Binder variants against an HTH cro/C1-type domain-containing protein

The target is an HTH cro/C1-type domain-containing protein from Gammaproteobacteria.

Target sequence: MLNKRFSERLNKELDNIGVPEATAERIEILSKLIKIPKFKAEALLNGITSPDEAVLKTLAQELEVNADWLIGKSDSKSGAH

Starting minibinder sequence: PPLSEEEKEKLRKQRILMKIARIFMAQEGTELNIRTLKGLAIGLERVGLPEFLRAAEEVKRQVREWERENA

A model of the two together, with the target as the first chain:
């Protein structure tokens, strides 16, 4: 499902960047980085929800990765943000 | 010469981690935020570029100051 694929790629990319693995810390980081409430950040990280268009765009911009890659539509991580 | 793909990826990761660290260094010190900063400093040191090592030291200094004030 898109929720699971997205959360897997999101967490993998955060691991790759060096963001702390601890759940509370990661939730705080995502919330502040893309300026969303903590409960939304938690839901995205745990694969409970998919990002809406605005959140996905912000994530792709802040992480400097391909938005389509994040949601599992492309195998190419790099590209236009 | 143009940067290699490995070098570009390393710089990308560092820019992002640096941005996150600056956000948290600007926040009011809480136990959770200080734990977060400690983790971010480890990430910055792992890459090893000089300007990122300096940033990691700045993060660590702020952590030490908070710990001293809250001992």
């Amino acid at each position: 499902m898109l929720n699971k694929r997205f959360s897997e790629r999101l967490n993998k990319e955060l691991d790759n960047i060096g963001v702390p693995e601890a759940t509370a810390e990661r939730i705080e980081i995502l919330s502040k980085l893309i300026k969303i409430p903590k409960f939304k950040a938690e839901a995205l990280l745990n694969g409970i929800t998919s990002p809406d268009e605005a959140v996905l765009k912000t994530l792709a911009q802040e992480l400097e990765v391909n938005a389509d890659w994040l949601i599992g539509k492309s195998d190419s991580k790099s590209g236009a943000h | 010469p143009p940067l290699s793909e490995e070098e570009k990826e390393k710089l990308r990761k560092q820019r992002i981690l640096m941005k996150i660290a600056r956000i948290f260094m600007a926040q009011e010190g809480t136990e959770l935020n200080i734990r977060t900063l400690k983790g971010l400093a480890i990430g910055l040191e792992r890459v090893g570029l000089p300007e990122f090592l300096r940033a990691a030291e700045e993060v660590k200094r702020q952590v030490r100051e908070w710990e001293r004030e809250n001992a």

All structures and binding outcomes here are predicted by a model, and none has been measured.

What does Leu32Thr/Leu53Ile do to the starting binder? Leu32, in helix 2, rests against target Ala24, Glu25 and Glu28, while Leu53, in helix 3, has no stable target contact. The modelled interface improves greatly, and this candidate becomes the parent sequence, on which further replacements are made. Thr32 packs only against target Glu28, Ile53 stays off the target, and binder Leu40 now reaches target Ile29. These contacts do not explain so large a gain, and neither replacement can be credited alone.

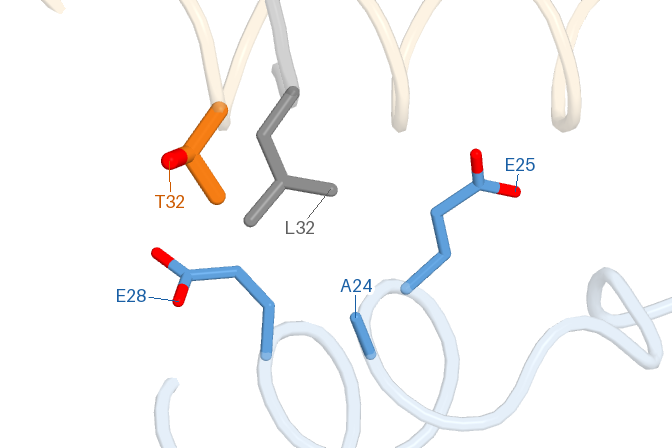
Leu32Thr beside target Ala24, Glu25 and Glu28, with the old side chain gray, the new one orange and target residues blue. Each close-up shows one of several predicted models, with close polar atoms joined by dashes; the discussion ignores those that don't recur across predictions.

How does Ile16Lys fare, at a helix 1 position that packs against target Ile17 and Leu63? The candidate is far less likely to bind, by the model. Lys16 keeps both neighbours and adds a salt bridge to target Glu64, but binder Arg12 loses its bridge to target Glu13. The new ion pair probably cannot repay the cost of placing a charge against hydrophobic side chains.

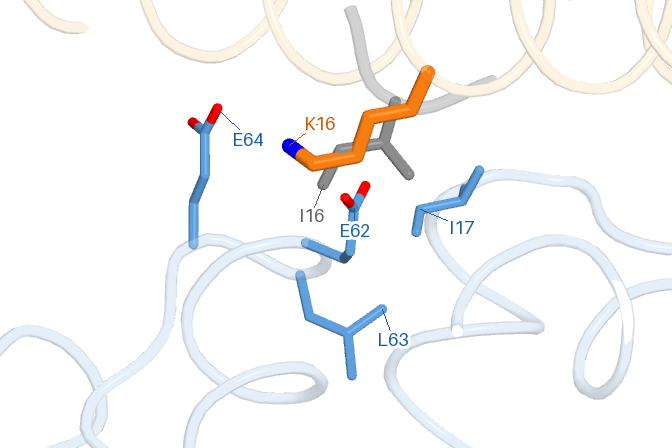
Ile16Lys with target Ile17, Glu62, Leu63 and Glu64.

Binder Leu17 also leans on target Ile17, so what follows from Leu17Arg? The modelled interface deteriorates sharply. Arg17 still touches that isoleucine and hydrogen-bonds to the backbone of target Asn16 and Ile17, yet binder Ile20, Phe24 and Leu40 each lose some packing. Accommodating the long, charged side chain may shift the binder enough to loosen its hydrophobic face.

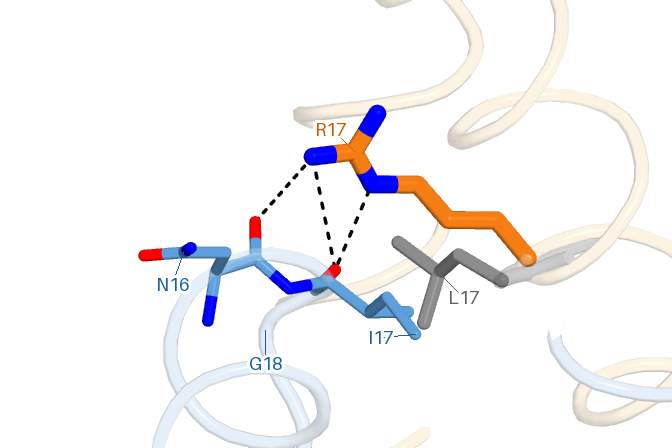
Leu17Arg with target Asn16, Ile17 and Gly18.

What happens with Ile16Lys/Lys19His? In the parent sequence, Ile16 lies against target Ile17 and Leu63, and Lys19 forms a salt bridge with target Glu62. By the model, binding becomes far less likely. Lys16 pairs with target Glu64 and hydrogen-bonds to the Glu62 backbone but leaves Leu63, while His19 finds no lasting partner. Since Ile16Lys alone is very costly, it could account for this result without any harm from the histidine.

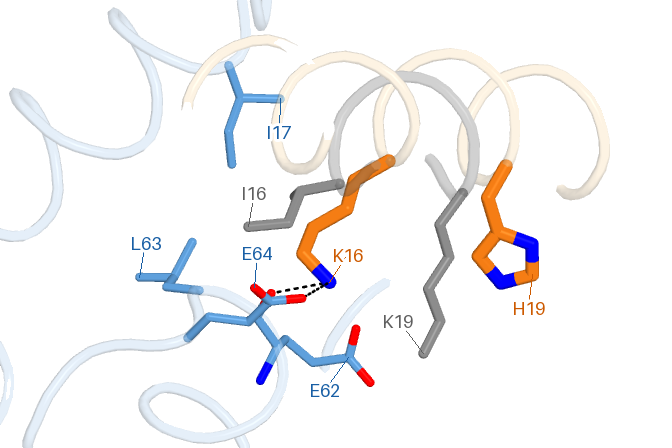
Ile16Lys/Lys19His with target Ile17, Glu62, Leu63 and Glu64.

How does the binder respond to Asn33Gly/Gly39Ser in helix 2? Asn33 only grazes target Glu28, and Gly39 just brushes target Pro20 and Glu25. The modelled interface deteriorates severely. Gly33 has no stable contact, Ser39 skims Pro20, and binder Leu40 comes away from target Pro20 and Ile29. Glycine may destabilize the helix, or serine may crowd a close approach to the target; the pair cannot separate these explanations.

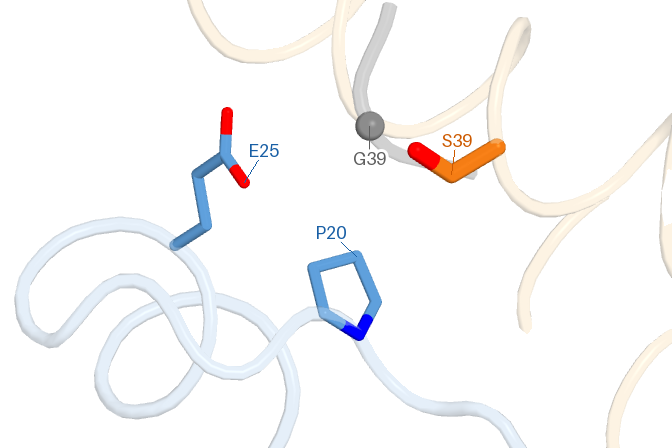
Gly39Ser with target Pro20 and Glu25.

What is the effect of Arg12Lys/Gln27Ser? Arg12 makes a salt bridge to target Glu13, hydrogen-bonds to the Leu63 backbone and packs against Glu64, close to the target's similarly charged Lys77. Gln27, in a loop, touches target Lys32. The modelled interface holds about level, and the parent sequence stays. Lys12 packs against Glu64 and bonds to its backbone, while Ser27 hardly reaches Lys32. The arginine's particular polar contacts appear dispensable.

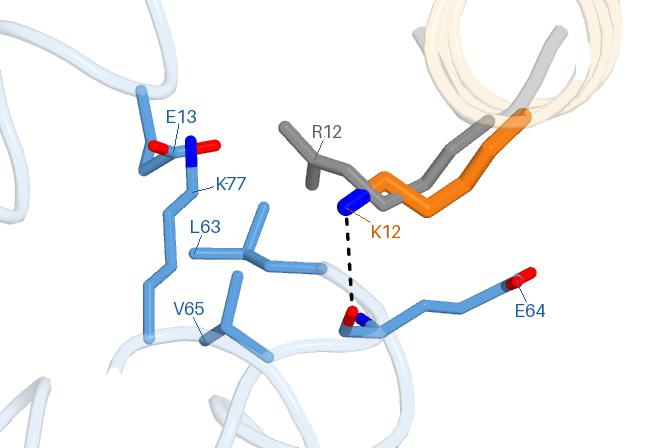
Arg12Lys with target Glu13, Leu63, Glu64, Val65 and Lys77.

What does Thr36Ile bring, where the helix 2 threonine sits against target Ile29? This candidate is more likely to bind, by the model, and becomes the parent sequence. Ile36 keeps Ile29 and also packs against target Glu25. Isoleucine branches like threonine but is larger and lacks the hydroxyl, so it probably covers this hydrophobic spot better without burying a polar group.

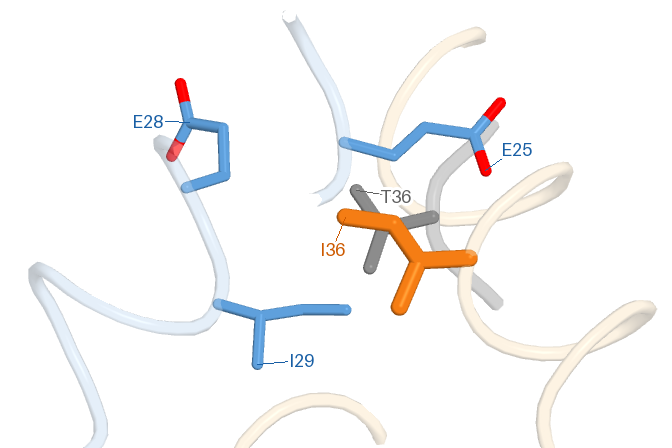
Thr36Ile with target Glu25, Glu28 and Ile29.

Neither Arg22 nor Ile53 of the binder has a lasting target contact, so what comes of Arg22Asn/Ile53Leu? The modelled interface improves, and both are carried forward, returning position 53 to leucine. The new residues also stay off the target, although binder Ile23 now packs against target Lys32 and binder Ile36 against target Glu28. An indirect effect on how the helices sit is possible, but the contacts leave the cause open.

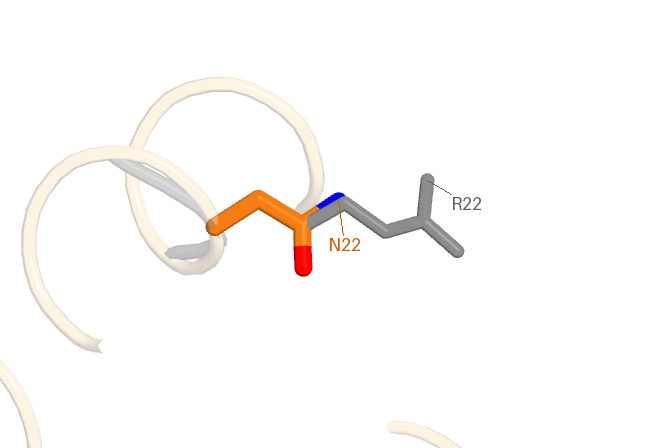
Arg22Asn, with no target residue near enough to be drawn.

Where does Ile23Val/Gln27His lead? Ile23 lies across target Lys32 and Leu33, and Gln27 now makes only glancing contact with Lys32. The model finds the candidate less likely to bind. Val23 retains Lys32 but loses Leu33, while His27 settles against Lys32. Valine may be too short to cover the target's leucine, though the histidine could share the blame.

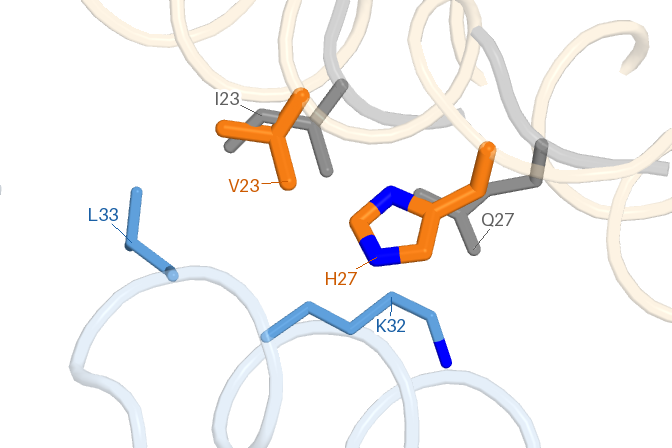
Ile23Val/Gln27His with target Lys32 and Leu33.

What about Thr32Leu, which restores the starting residue where threonine now just skims target Glu28? The modelled interface is essentially unchanged, and Thr32 stays. Leu32 again packs against target Ala24, Glu25 and Glu28, while binder Lys19 loses touch with target Leu33. Extra contact with this largely acidic patch seems to add little, and in this background neither side chain is clearly preferred.

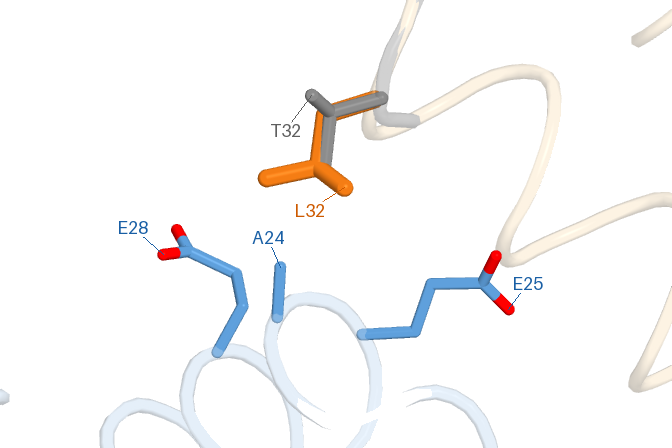
Thr32Leu with target Ala24, Glu25 and Glu28.

How does Arg12Trp/Ile23His compare with the parent sequence? Arg12 engages target Glu13, Leu63 and Glu64, and Ile23 covers target Lys32 and Leu33. The candidate is much less likely to bind, by the model. Trp12 has no settled target contact, and His23 only brushes the isoleucine's former partners. The bulky tryptophan may fail to fit, and the more polar histidine may suit Leu33 poorly, but their shares are unknown.

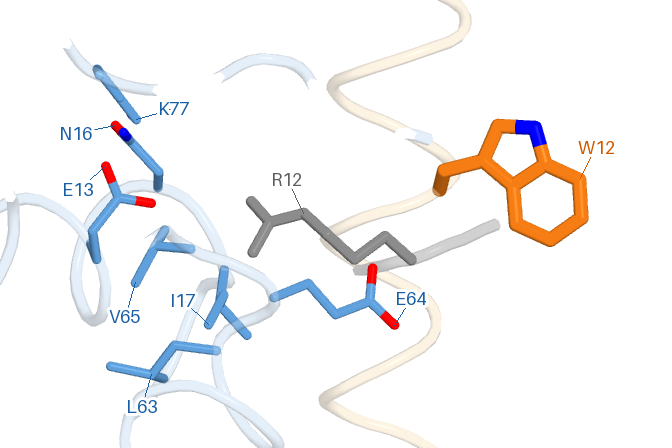
Arg12Trp with nearby target residues, including Glu13, Leu63, Glu64 and Lys77.

Binder Lys19 packs against target Leu33 and forms a salt bridge with target Glu62; what does Lys19Gln do? By the model, binding is about as likely as before, and the lysine is retained. Gln19 keeps the Leu33 contact and offers Glu62 a hydrogen bond. A long polar side chain apparently serves here even without a positive charge.

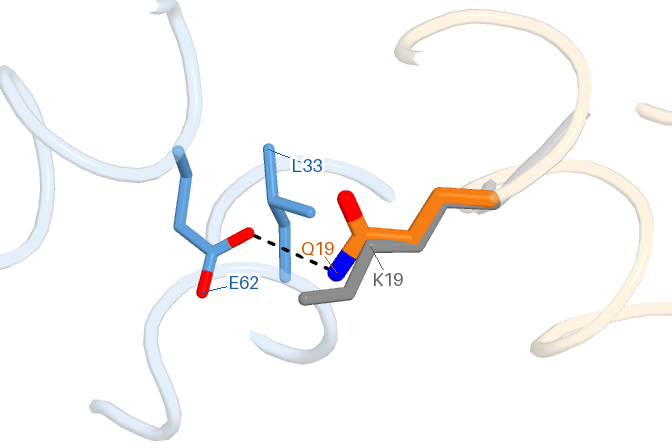
Lys19Gln with target Leu33 and Glu62.

What results from Met18Lys/Phe52Ala? Met18 in helix 1 and Phe52 in helix 3 both lack stable target contacts. The modelled interface improves, making this the parent sequence. Lys18 and Ala52 likewise stay clear of the target, and binder Arg12 gains packing against target Ile17. That hardly explains the result, which may arise within the binder's own fold and cannot be assigned to either replacement.

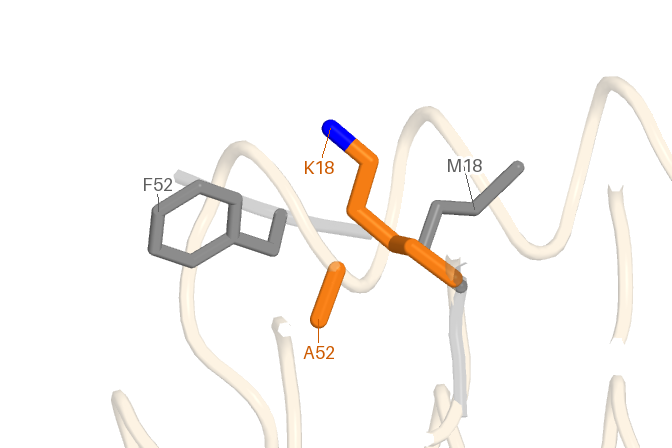
Met18Lys/Phe52Ala, with no target residue close enough to appear.

How does Glu9Ala/Ile20Lys turn out? Glu9 hydrogen-bonds to target Asn16 near the like charge of target Glu13, and Ile20 nestles against target Ile29 and Leu33. Binding is far less likely, by the model, which cannot place this candidate reliably on the target. No new contacts can therefore be read. Burying a lysine against hydrophobic residues is the likelier cause, although Glu9Ala is not tested alone.

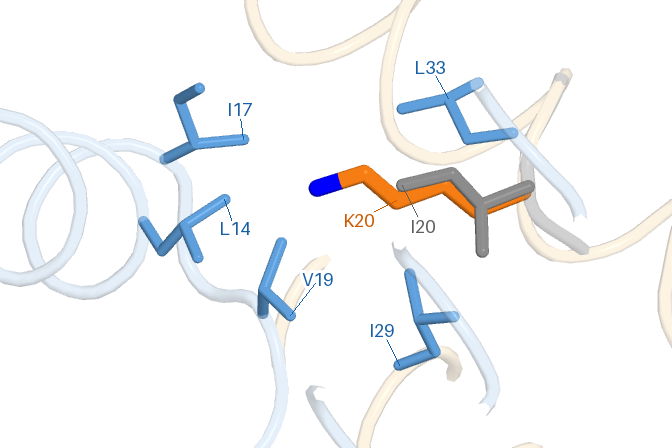
Ile20Lys, laid onto the pose of the parent sequence, with target Leu14, Ile17, Val19, Ile29 and Leu33.

And what of Arg12Leu/Ile20Gln? Arg12 contacts target Glu13, Ile17, Leu63 and Glu64, while Ile20 meets target Ile29 and Leu33. The modelled interface deteriorates. Leu12 packs against Leu63 and Glu64 without the arginine's polar bonds, and Gln20 keeps the isoleucine's neighbours. An amide probably suits those nonpolar neighbours poorly even when it reaches them, though Leu12 may also contribute.

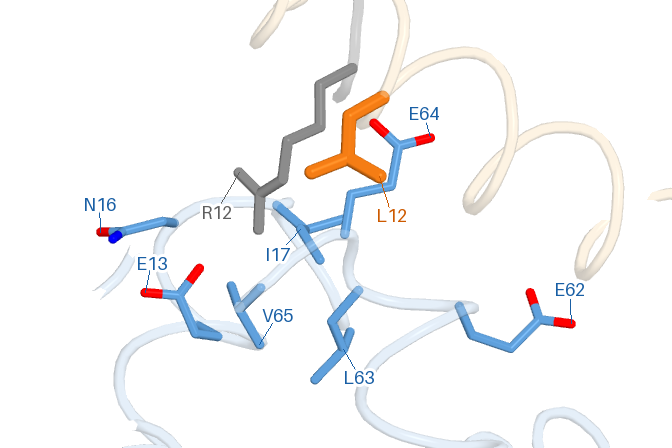
Arg12Leu with nearby target residues, including Glu13, Ile17, Leu63 and Glu64.

What does Arg12Thr do by itself, given the same arginine contacts with target Glu13, Ile17, Leu63 and Glu64? The candidate is about equally likely to bind, by the model, and is not carried forward. Thr12 keeps only the packing against Glu64. The arginine's bonds thus seem to bring little net benefit, perhaps because they compete with water or are offset by repulsion from target Lys77.

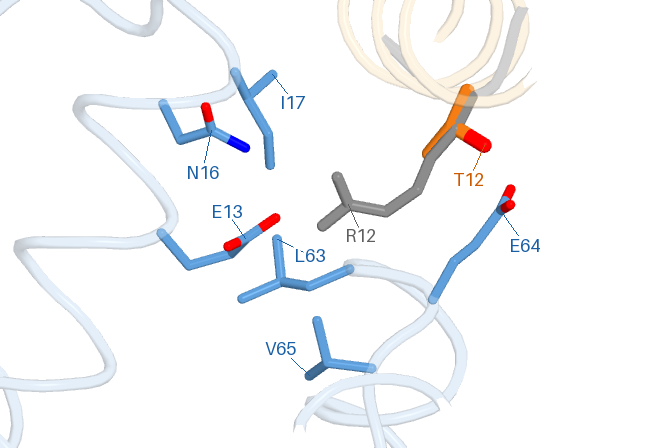
Arg12Thr with target Glu13, Asn16, Ile17, Leu63, Glu64 and Val65.

What follows from Glu9Asp/Leu17Ser? Glu9 hydrogen-bonds to target Asn16, and Leu17 now covers target Ile17 and Val19. Here the modelled interface deteriorates. Asp9 has no lasting target contact, and Ser17 trades the leucine's packing for a hydrogen bond to the backbone of target Ile17. Lost hydrophobic cover is a plausible reason, in keeping with Leu17Arg, but the shortened side chain at position 9 may matter too.

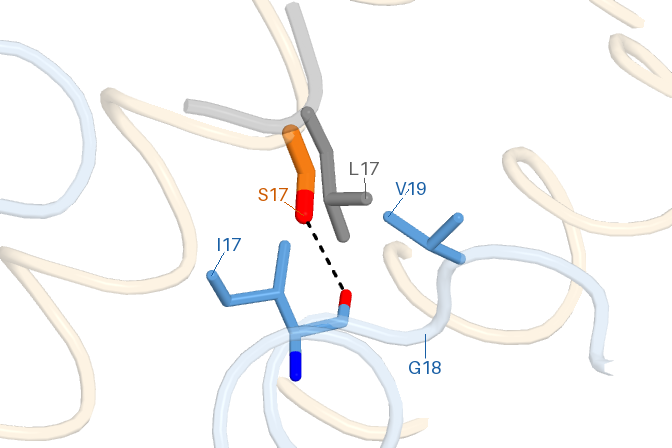
Leu17Ser with target Ile17, Gly18 and Val19.

How does Lys13Met/Arg35Leu fare? Lys13 packs against target Asn16 and Ile17 and bonds to the Asn16 backbone, while Arg35 forms a salt bridge with target Glu25. The modelled interface neither improves nor deteriorates appreciably, so the parent sequence stands. Met13 keeps the Ile17 contact, and Leu35 scarcely reaches Glu25. Unless the replacements offset each other, both polar interactions appear optional.

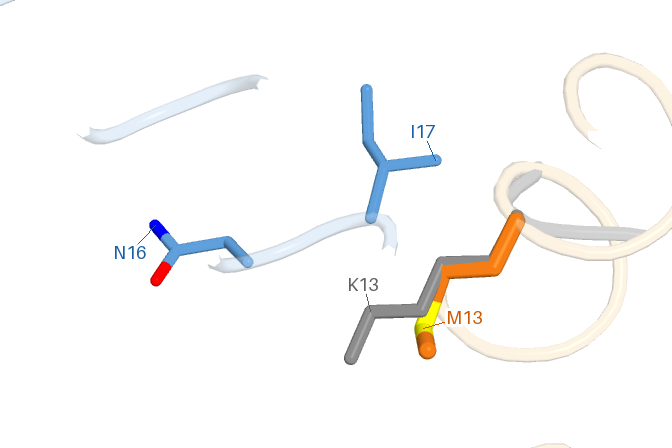
Lys13Met with target Asn16 and Ile17.

What does the model make of Ile16Arg/Phe24Ile? Ile16 sits against target Ile17 and Leu63, and Phe24 spreads over target Glu28, Ile29 and Lys32. The modelled interface deteriorates greatly. Arg16 keeps its neighbours, adding a salt bridge to target Glu13 and a hydrogen bond to the Leu63 backbone, while Ile24 loses steady contact. As with lysine, charge at position 16 is probably costly, and removing the broad aromatic ring may compound the loss.

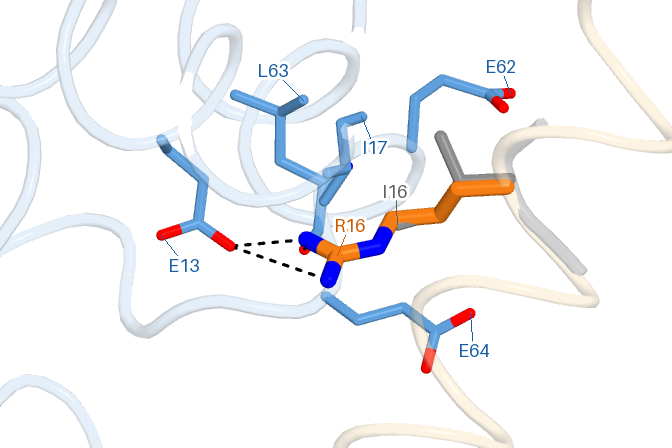
Ile16Arg with target Glu13, Ile17, Glu62, Leu63 and Glu64.

The best design overall carries Met18Lys/Arg22Asn/Leu32Thr/Thr36Ile/Phe52Ala. By the model, it is far more likely to bind than the starting design, and its interface is predicted with confidence.

Final sequence: PPLSEEEKEKLRKQRILKKIANIFMAQEGTETNIRILKGLAIGLERVGLPEALRAAEEVKRQVREWERENA

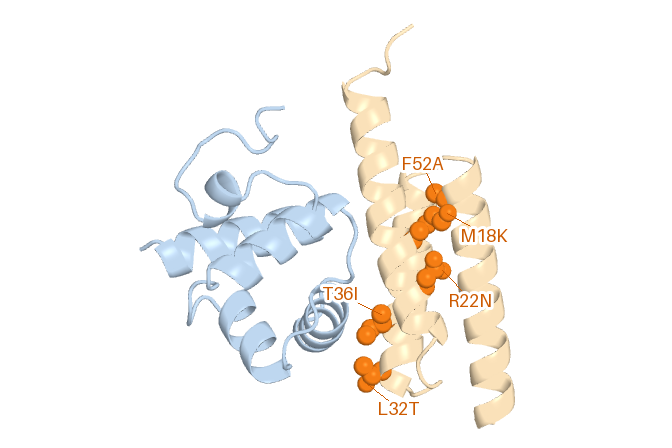
The final complex, with the target pale blue, the binder pale orange and side chains that differ from the start as orange spheres.

The predictions favor a hydrophobic binder face over the target's Ile17, Val19, Pro20, Ile29, Leu33 and Leu63. Binder helix 1 supplies most of it through aliphatic Ile16, Leu17, Ile20 and Ile23 and aromatic Phe24, and helix 2 adds Ile36 and Leu40. Single replacements support nonpolar side chains at binder positions 16, 17 and 36. The evidence for 20, 23 and 24 comes from paired replacements, and that for 40 from contacts alone.

Around this face, binder Arg12, Arg15, Lys19 and Arg35 meet target glutamates, but the predictions allow some freedom: threonine serves at 12, glutamine at 19 and, in a paired change, leucine at 35. Position 15 is untested. Residues away from the target also matter, with Lys18, Asn22 and Ala52 each arriving in a favorable pair.

The predictions argue against putting charged or polar side chains into the hydrophobic face, even when they gain salt bridges or hydrogen bonds. They also disfavor the candidates that shrink its side chains, and the combination of glycine at 33 with serine at 39 in binder helix 2.